Substitutions in a minibinder against acyl carrier protein

The target is a bacterial acyl carrier protein, a small acidic protein that carries growing acyl chains during fatty acid synthesis.

Target sequence: MSDTAEKVKKIVVEHLGVEESKVTPEASFIDDLGADSLDTVELVMAFEEAFGVEIPDDAAEKITTVKDAIDYIEAQKAA

Starting binder, 76 residues: PSEEEVEEIIEELTIAIAFPILLALRKILKRLIRRYMPGASPEEERKMIEAVLRVVKDTIRGIVRRIVRRRFGEPQ

Modelled complex:
């Protein structure tokens, strides 16, 4: 498991209060993890803070699963 | 529809309506805080934004709840 994936998982568990086993790459924040719209935006901001990246609105709109978040963040770090 | 189904409808509609509004507000608030409060730490900025977004989301939820409950009736 990548360093990014592990850190994303911790942030999600902390923010949503879900069991770690439920935070799979395929898990949808809203559909599978019980996030509402505020939770999703808060997670995006938490990811920005934790990884030192900026997530524009159009990218944030597309981040629906744990994998989407991991992929975006890793793409930003590859530069 | 059952009480659980009504609450699910309210939640789904609130998410659909609020999400784009909250994203736009996040962007606007980040710009304003950084311009007018440049001494704010990343954590302080996030907390301030979260506070505003929570008020907005709760307001939207209240409006959606009122509309949906009017369509399906109030529980006893």
């Amino acid at each position: 498991m990548s360093d990014t994936a592990e850190k994303v998982k911790k942030i999600v568990v902390e923010h949503l209060g879900v069991e770690e086993s439920k935070v799979t790459p395929e898990a949808s924040f809203i559909d599978d993890l019980g996030a509402d719209s505020l939770d999703t935006v808060e997670l995006v901001m938490a990811f920005e803070e934790a990884f030192g990246v900026e997530i524009p609105d159009d990218a944030a709109e597309k981040i629906t699963t744990v994998k989407d978040a991991i992929d975006y963040i890793e793409a930003q770090k590859a530069a | 529809p059952s009480e659980e189904e009504v609450e699910e409808i309210i939640e789904e509609l609130t998410i659909a309506i609020a999400f784009p509004i909250l994203l736009a507000l996040r962007k606007i608030l980040k710009r304003l805080i950084r311009r007018y409060m440049p001494g704010a730490s990343p954590e302080e900025e996030r907390k301030m934004i979260e506070a505003v977004l929570r008020v907005v989301k709760d307001t939207i939820r209240g409006i959606v709840r009122r509309i949906v409950r009017r369509r399906f009736g109030e529980p006893q």

The site is mostly helical, with some neighboring loops. It offers the hydrophobic side chains of I30, L38, V41 and M45 among many carboxylates, including D31, D36, E48, E49, E54 and D57. The binder meets it with two helices.

Every structure and outcome here is computed, and none rests on measurement. Each round makes substitutions in the template, meaning the best design so far, and compares the variant with it.

Round 1 makes I15V/K30T on binder helix 1, where I15 rests against target I30 and D36, and K30 forms salt bridges with target E48 and E54. The predicted affinity trails that of the template, which stays in place. The variant has no reliable pose from which to read new contacts. Valine offers less packing surface and threonine lacks lysine's charge and reach, so either could be responsible.

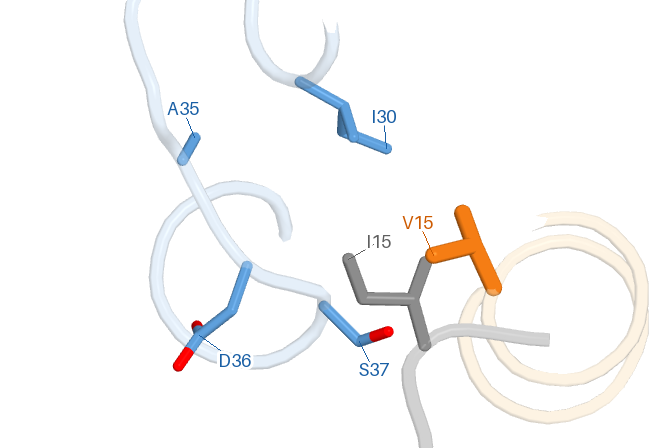
I15V is shown near target I30, A35, D36 and S37, with the old side chain gray, the new one orange and the target residues blue. Here and below, any dashes link polar atoms that lie close in one sampled model; the text follows the consensus of the predictions, so the two can differ.

Round 2 makes L23R, replacing a helix 1 leucine that lies against target V41, A60 and E61. Predicted binding suffers greatly, and the leucine stays. No dependable placement emerges for this variant. A positive charge may seem natural against an acidic protein, but it probably fits poorly beside nonpolar V41 and A60.

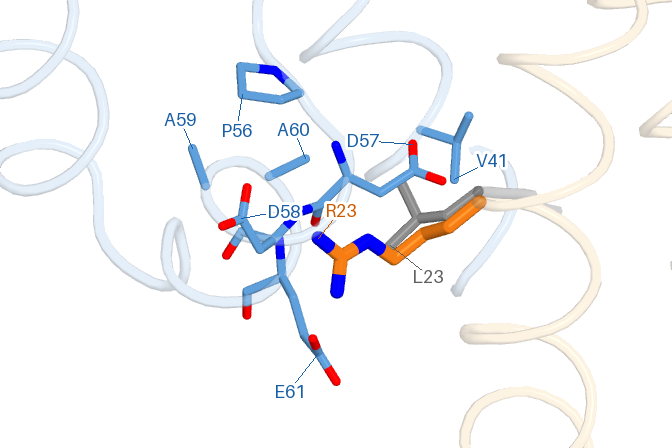
L23R is overlaid on the template's pose, near target V41, D57, A60 and E61.

Round 3 makes L23N/K27R, changing the same leucine and a lysine one turn along that only grazes target D57. In this variant, the modelled association is weaker than in the template, so neither change is kept. The pose is uncertain. A polar asparagine may give up useful hydrophobic packing, though its effect cannot be separated from that of K27R.

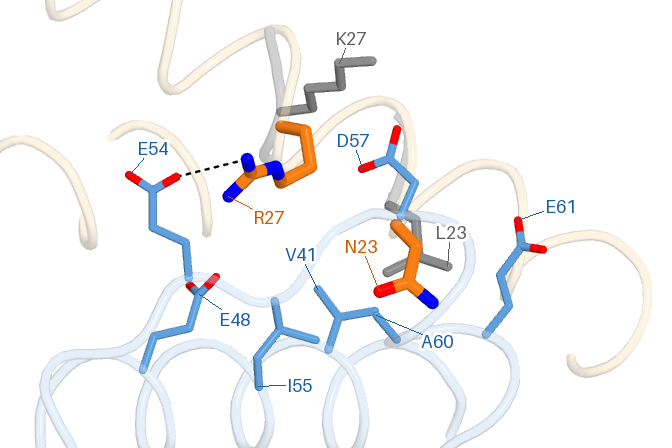
L23N/K27R is shown with target residues including V41, D57, A60 and E61.

Round 4 makes L22S/L23N/R46I. Besides L23, this replaces binder L22, which touches target S37 and L38, and R46 on helix 2, which lies along target M45 and pairs with E49. The combination is predicted to make the binder far less potent and is set aside. Again there is no trustworthy pose. Removing hydrophobic surface from one helix and a charge pair from the other plausibly loosens both.

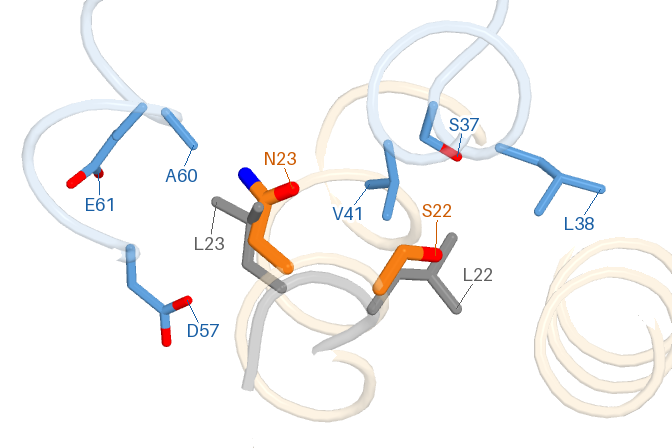
L22S and L23N are overlaid on the template's pose, near target S37, L38, V41 and A60.

In round 5 the binder is changed by K57H, at a helix 2 lysine that forms a salt bridge with target D36 and leans on L38. What follows is a predicted gain in binding, and this variant becomes the template. Binder H57 still touches target L38, but the salt bridge goes, as does binder L53's contact with L38. A compact ring may suit this hydrophobic neighbor, but the contacts alone do not explain the gain.

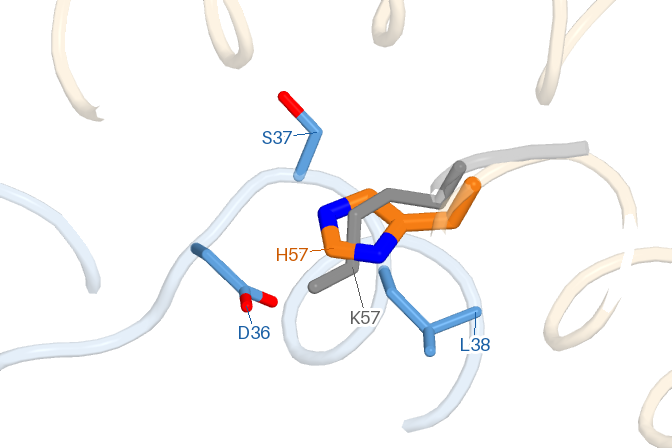
K57H is shown with target D36, S37 and L38.

Round 6 makes E43H on helix 2, where the glutamate only brushes target E49. The predicted affinity exceeds that of the template, and H43 is carried forward. The histidine hydrogen bonds to E49 and rests against it, while binder R46 gains contact with target A46. The likely benefit is that a hydrogen bond donor replaces a negative charge near a carboxylate.

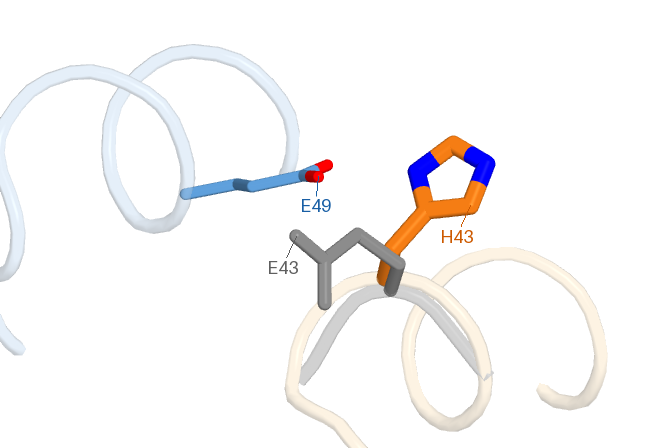
E43H is shown with target E49.

Round 7 makes F19L on helix 1, where the aromatic ring spans target S37, T40, V41 and E61. Predicted binding is essentially unaffected, and the template keeps F19. The leucine reaches only S37, which suggests that the ring's broader contact adds little net stability.

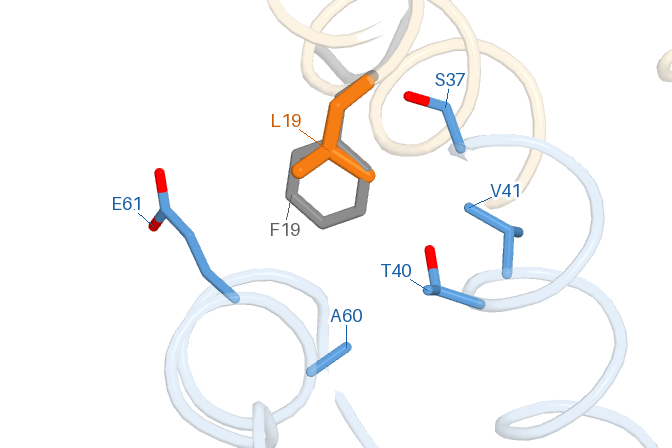
F19L is shown with target S37, T40, V41, A60 and E61.

Round 8 makes F19L/K27S, replacing that ring again along with binder K27, which now lies against target D57. In this variant, the computed association is stronger than in the template, and both substitutions are kept. Binder L19 touches target S37 and makes a backbone hydrogen bond with it, while binder S27 hydrogen bonds to D57. Since F19L alone is neutral, K27S appears to supply the gain, at least alongside L19. A short hydroxyl may meet this aspartate more readily than a long, flexible lysine.

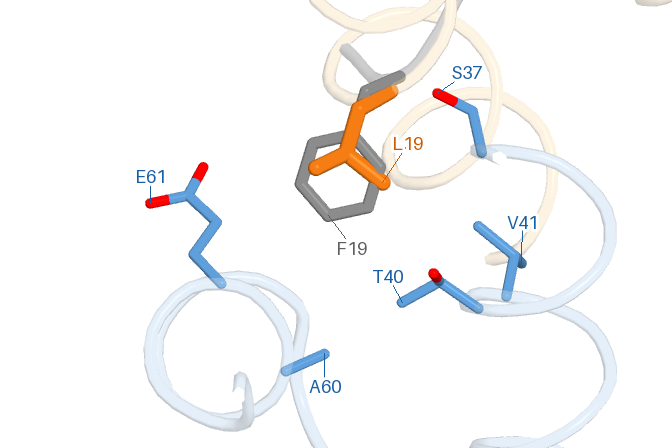
The F19L part of F19L/K27S is shown with target S37, T40, V41, A60 and E61.

Round 9 makes R46D, at the arginine that covers target M45, A46 and E49 and forms a salt bridge with E49. This is expected to render the binder far less potent, so R46 stays. The aspartate still touches M45 but puts a negative charge near E49. Binder H43 also loses its packing against E49, and binder K30 its salt bridge with target E54. Repulsion probably unsettles the interface beyond the substituted position.

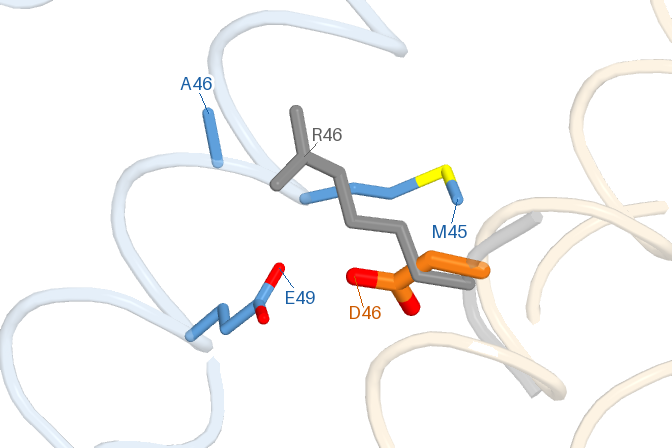
R46D is shown with target M45, A46 and E49.

In round 10 helix 1 is changed by A18T/S27N. Binder A18 scarcely reaches target S37, and binder S27 hydrogen bonds to target D57. The prediction is little net effect on binding, and the template stands. The threonine gains a hydrogen bond to S37, but the asparagine hardly meets D57, and binder I15 loses a backbone hydrogen bond to S37. The gains and losses may simply cancel.

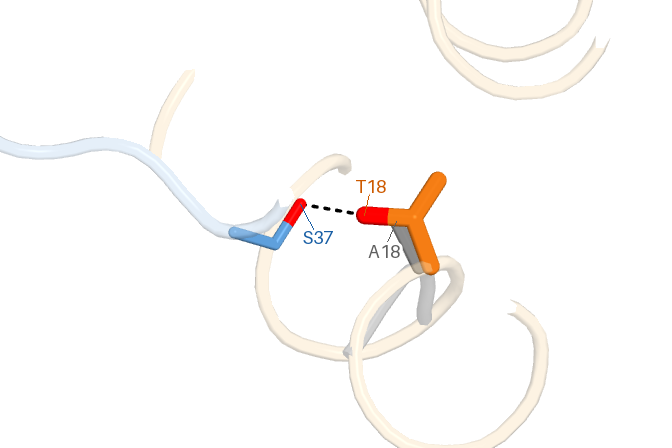
A18T is shown with target S37.

Round 11 makes E11F/E12R/E74L. None of these binder glutamates, two on helix 1 and one in a loop, has a lasting contact with the target. The predicted affinity exceeds that of the template, and all three substitutions are carried forward. Binder F11 settles against target I30 and D36, binder R12 forms a salt bridge with target D31, and L74 makes no steady contact. Added packing, charge pairing and a less negative binder could all help, and their shares cannot be separated.

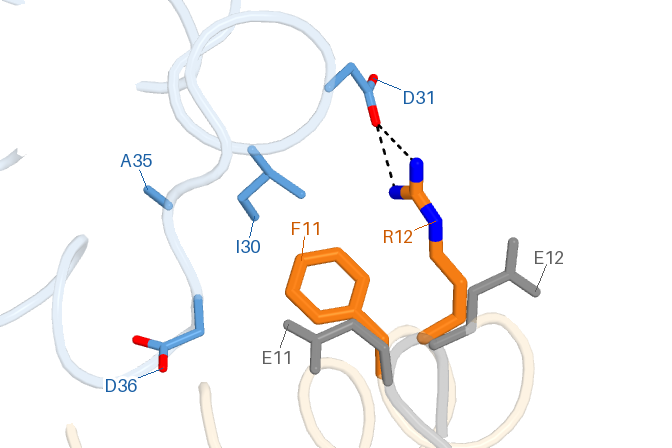
E11F and E12R are shown with target I30, D31, A35 and D36.

Round 12 makes L23R/E50R/H57M. Binder L23 touches target V41 and E61, binder E50 on helix 2 lies against target M45 and the like-charged E42, and binder H57 touches target L38. Predicted binding suffers greatly, and the template is retained.

The variant sits in a different pose. Its R23 meets target M45, E48 and the I55 backbone, its R50 touches target L38 and pairs with D39 and E42, and its M57 lies on target S37, L38 and V41. Attractive contacts in a new pose need not make up for the arrangement they replace. Round 2 makes L23R the main suspect, though the other changes may contribute.

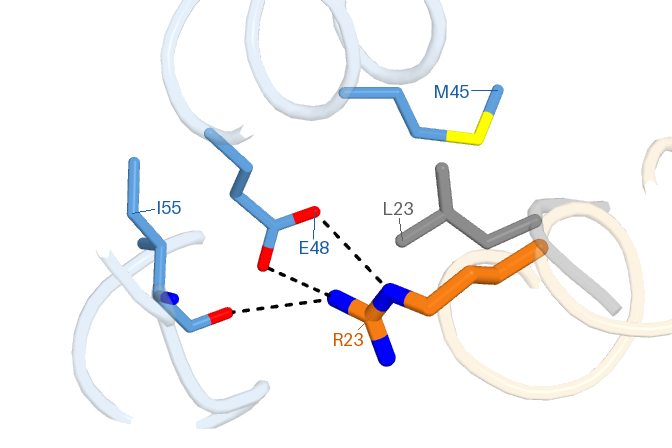
L23R is shown with target M45, E48 and I55, with the template overlaid on the variant's pose.

Round 13 makes V55P, at a helix 2 valine with no persistent target contact. In this variant, the modelled association is about as strong as in the template, which keeps V55. The proline also stays clear of the target, which may explain the tolerance. Proline usually strains a helix, however, so this result is no assurance about folding stability.

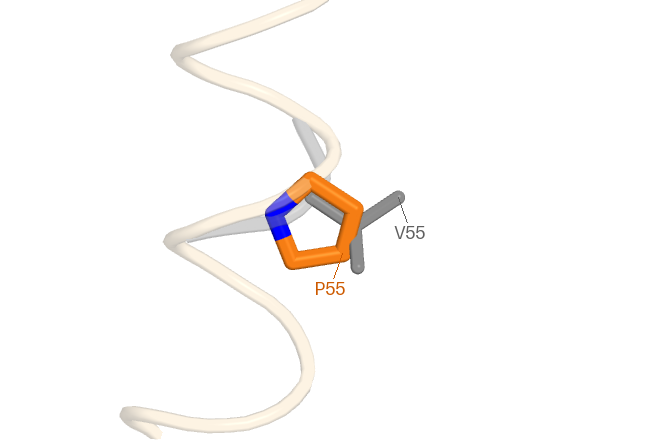
V55P is shown with no target residue near enough to draw.

Round 14 makes F11R/S27E/K47E. Binder F11 rests on target I30 and D36, binder S27 hydrogen bonds to target D57, and K47 on helix 2 has no regular partner on the target. The set is predicted to make the binder less potent and is dropped. The arginine hydrogen bonds to the backbone of target I30 and A35, and binder I15 regains its backbone hydrogen bond to target S37. Binder E27 presses a negative charge against D57, while E47 remains unengaged. Repulsion and lost aromatic packing plausibly outweigh the new hydrogen bonds.

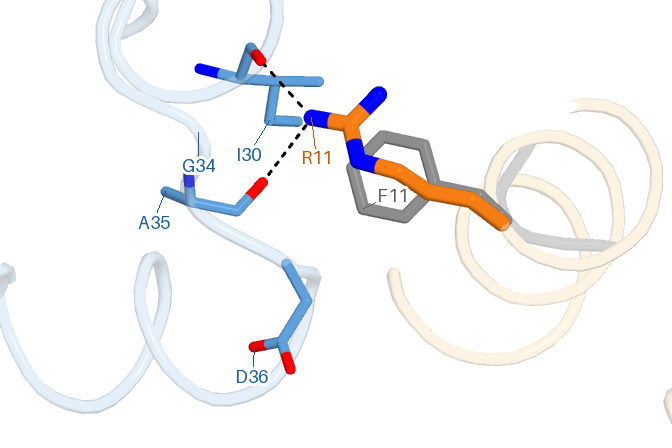
F11R is shown with target I30, G34, A35 and D36.

In round 15 helix 1 is changed by A24P/R26A/K30R. Binder A24 skims target D57, and binder K30 pairs with target E48 and E54. Binder R26 lies across target V41 and M45, forms salt bridges with E48 and D57, and hydrogen bonds to the I55 backbone. What follows is a large predicted loss of binding, and nothing is kept. The alanine hardly reaches V41, the new arginine pairs with E48 but not E54, and the proline still only skims D57. Losing R26 is a likely cause, although proline may also distort the helix.

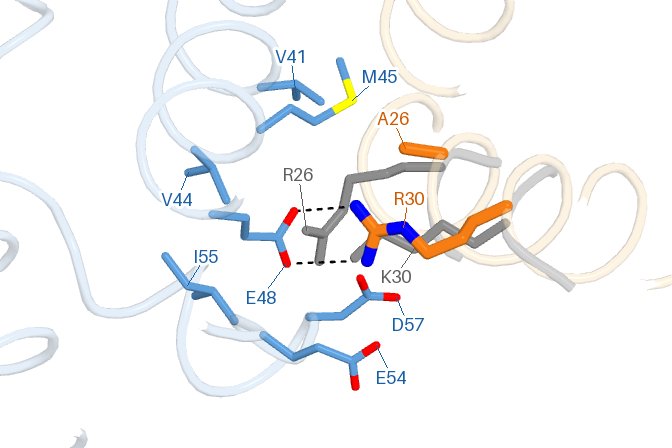
R26A and K30R are shown with target residues including V41, M45, E48, E54, I55 and D57.

Round 16 makes L23H, at the leucine touching target V41 and E61. The predicted affinity trails that of the template, so L23 stays. The histidine touches V41, A60 and E61, so lost contact does not explain the result. As with arginine and asparagine here, a more polar side chain probably suits the patch less well than leucine.

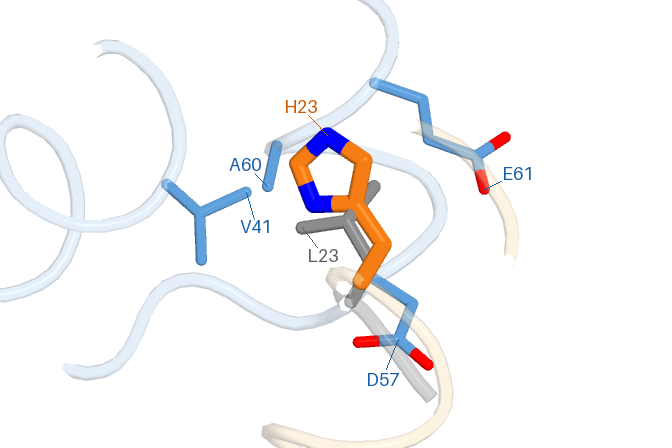
L23H is shown with target V41, D57, A60 and E61.

The best design in the series is the round 11 variant, which carries E11F/E12R/F19L/K27S/E43H/K57H/E74L. Its predicted binding is far better than that of the starting binder, and its interface is modelled with confidence.

Final sequence: PSEEEVEEIIFRLTIAIALPILLALRSILKRLIRRYMPGASPHEERKMIEAVLRVVHDTIRGIVRRIVRRRFGLPQ

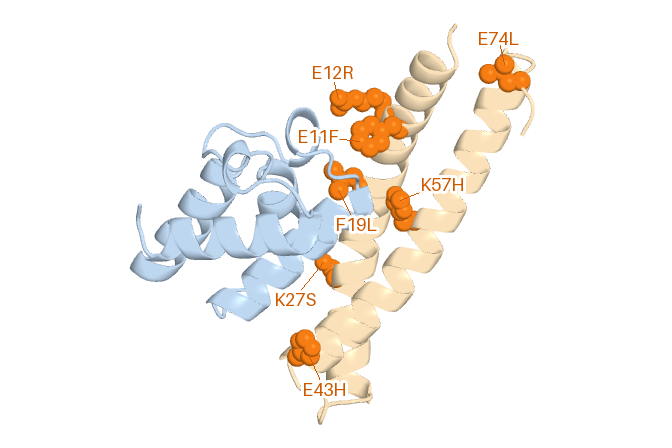
The whole final complex is shown with the target pale blue, the binder pale orange and the side chains that differ from the start as orange spheres.

The predictions favor a binder that covers the target's hydrophobic patch and meets the surrounding carboxylates with positive charges or hydrogen bond donors. On helix 1, that means leucines at 22 and 23 against target L38 and V41, with either leucine or phenylalanine at 19. Binder R26 reaches over the patch to target E48 and D57, while binder K30 and R34 pair with target E54. A small donor, S27, suits target D57. Binder F11 and I15 cover target I30 and binder R12 pairs with target D31, though these positions are tested only in combinations.

On helix 2, the predictions favor H43 and R46 facing target E49, and H57 against target L38. Binder I49, L53 and R54 add packing on target M45, V41 and L38 respectively, but are never varied.

The predictions argue against polar or charged side chains at binder position 23 and an acid at 46. With less certainty, because the substitutions come in groups, they also argue against an acid at 27 and against shortening R26. Even on this acidic target, they favor positive charge where it can reach a carboxylate without displacing hydrophobic packing.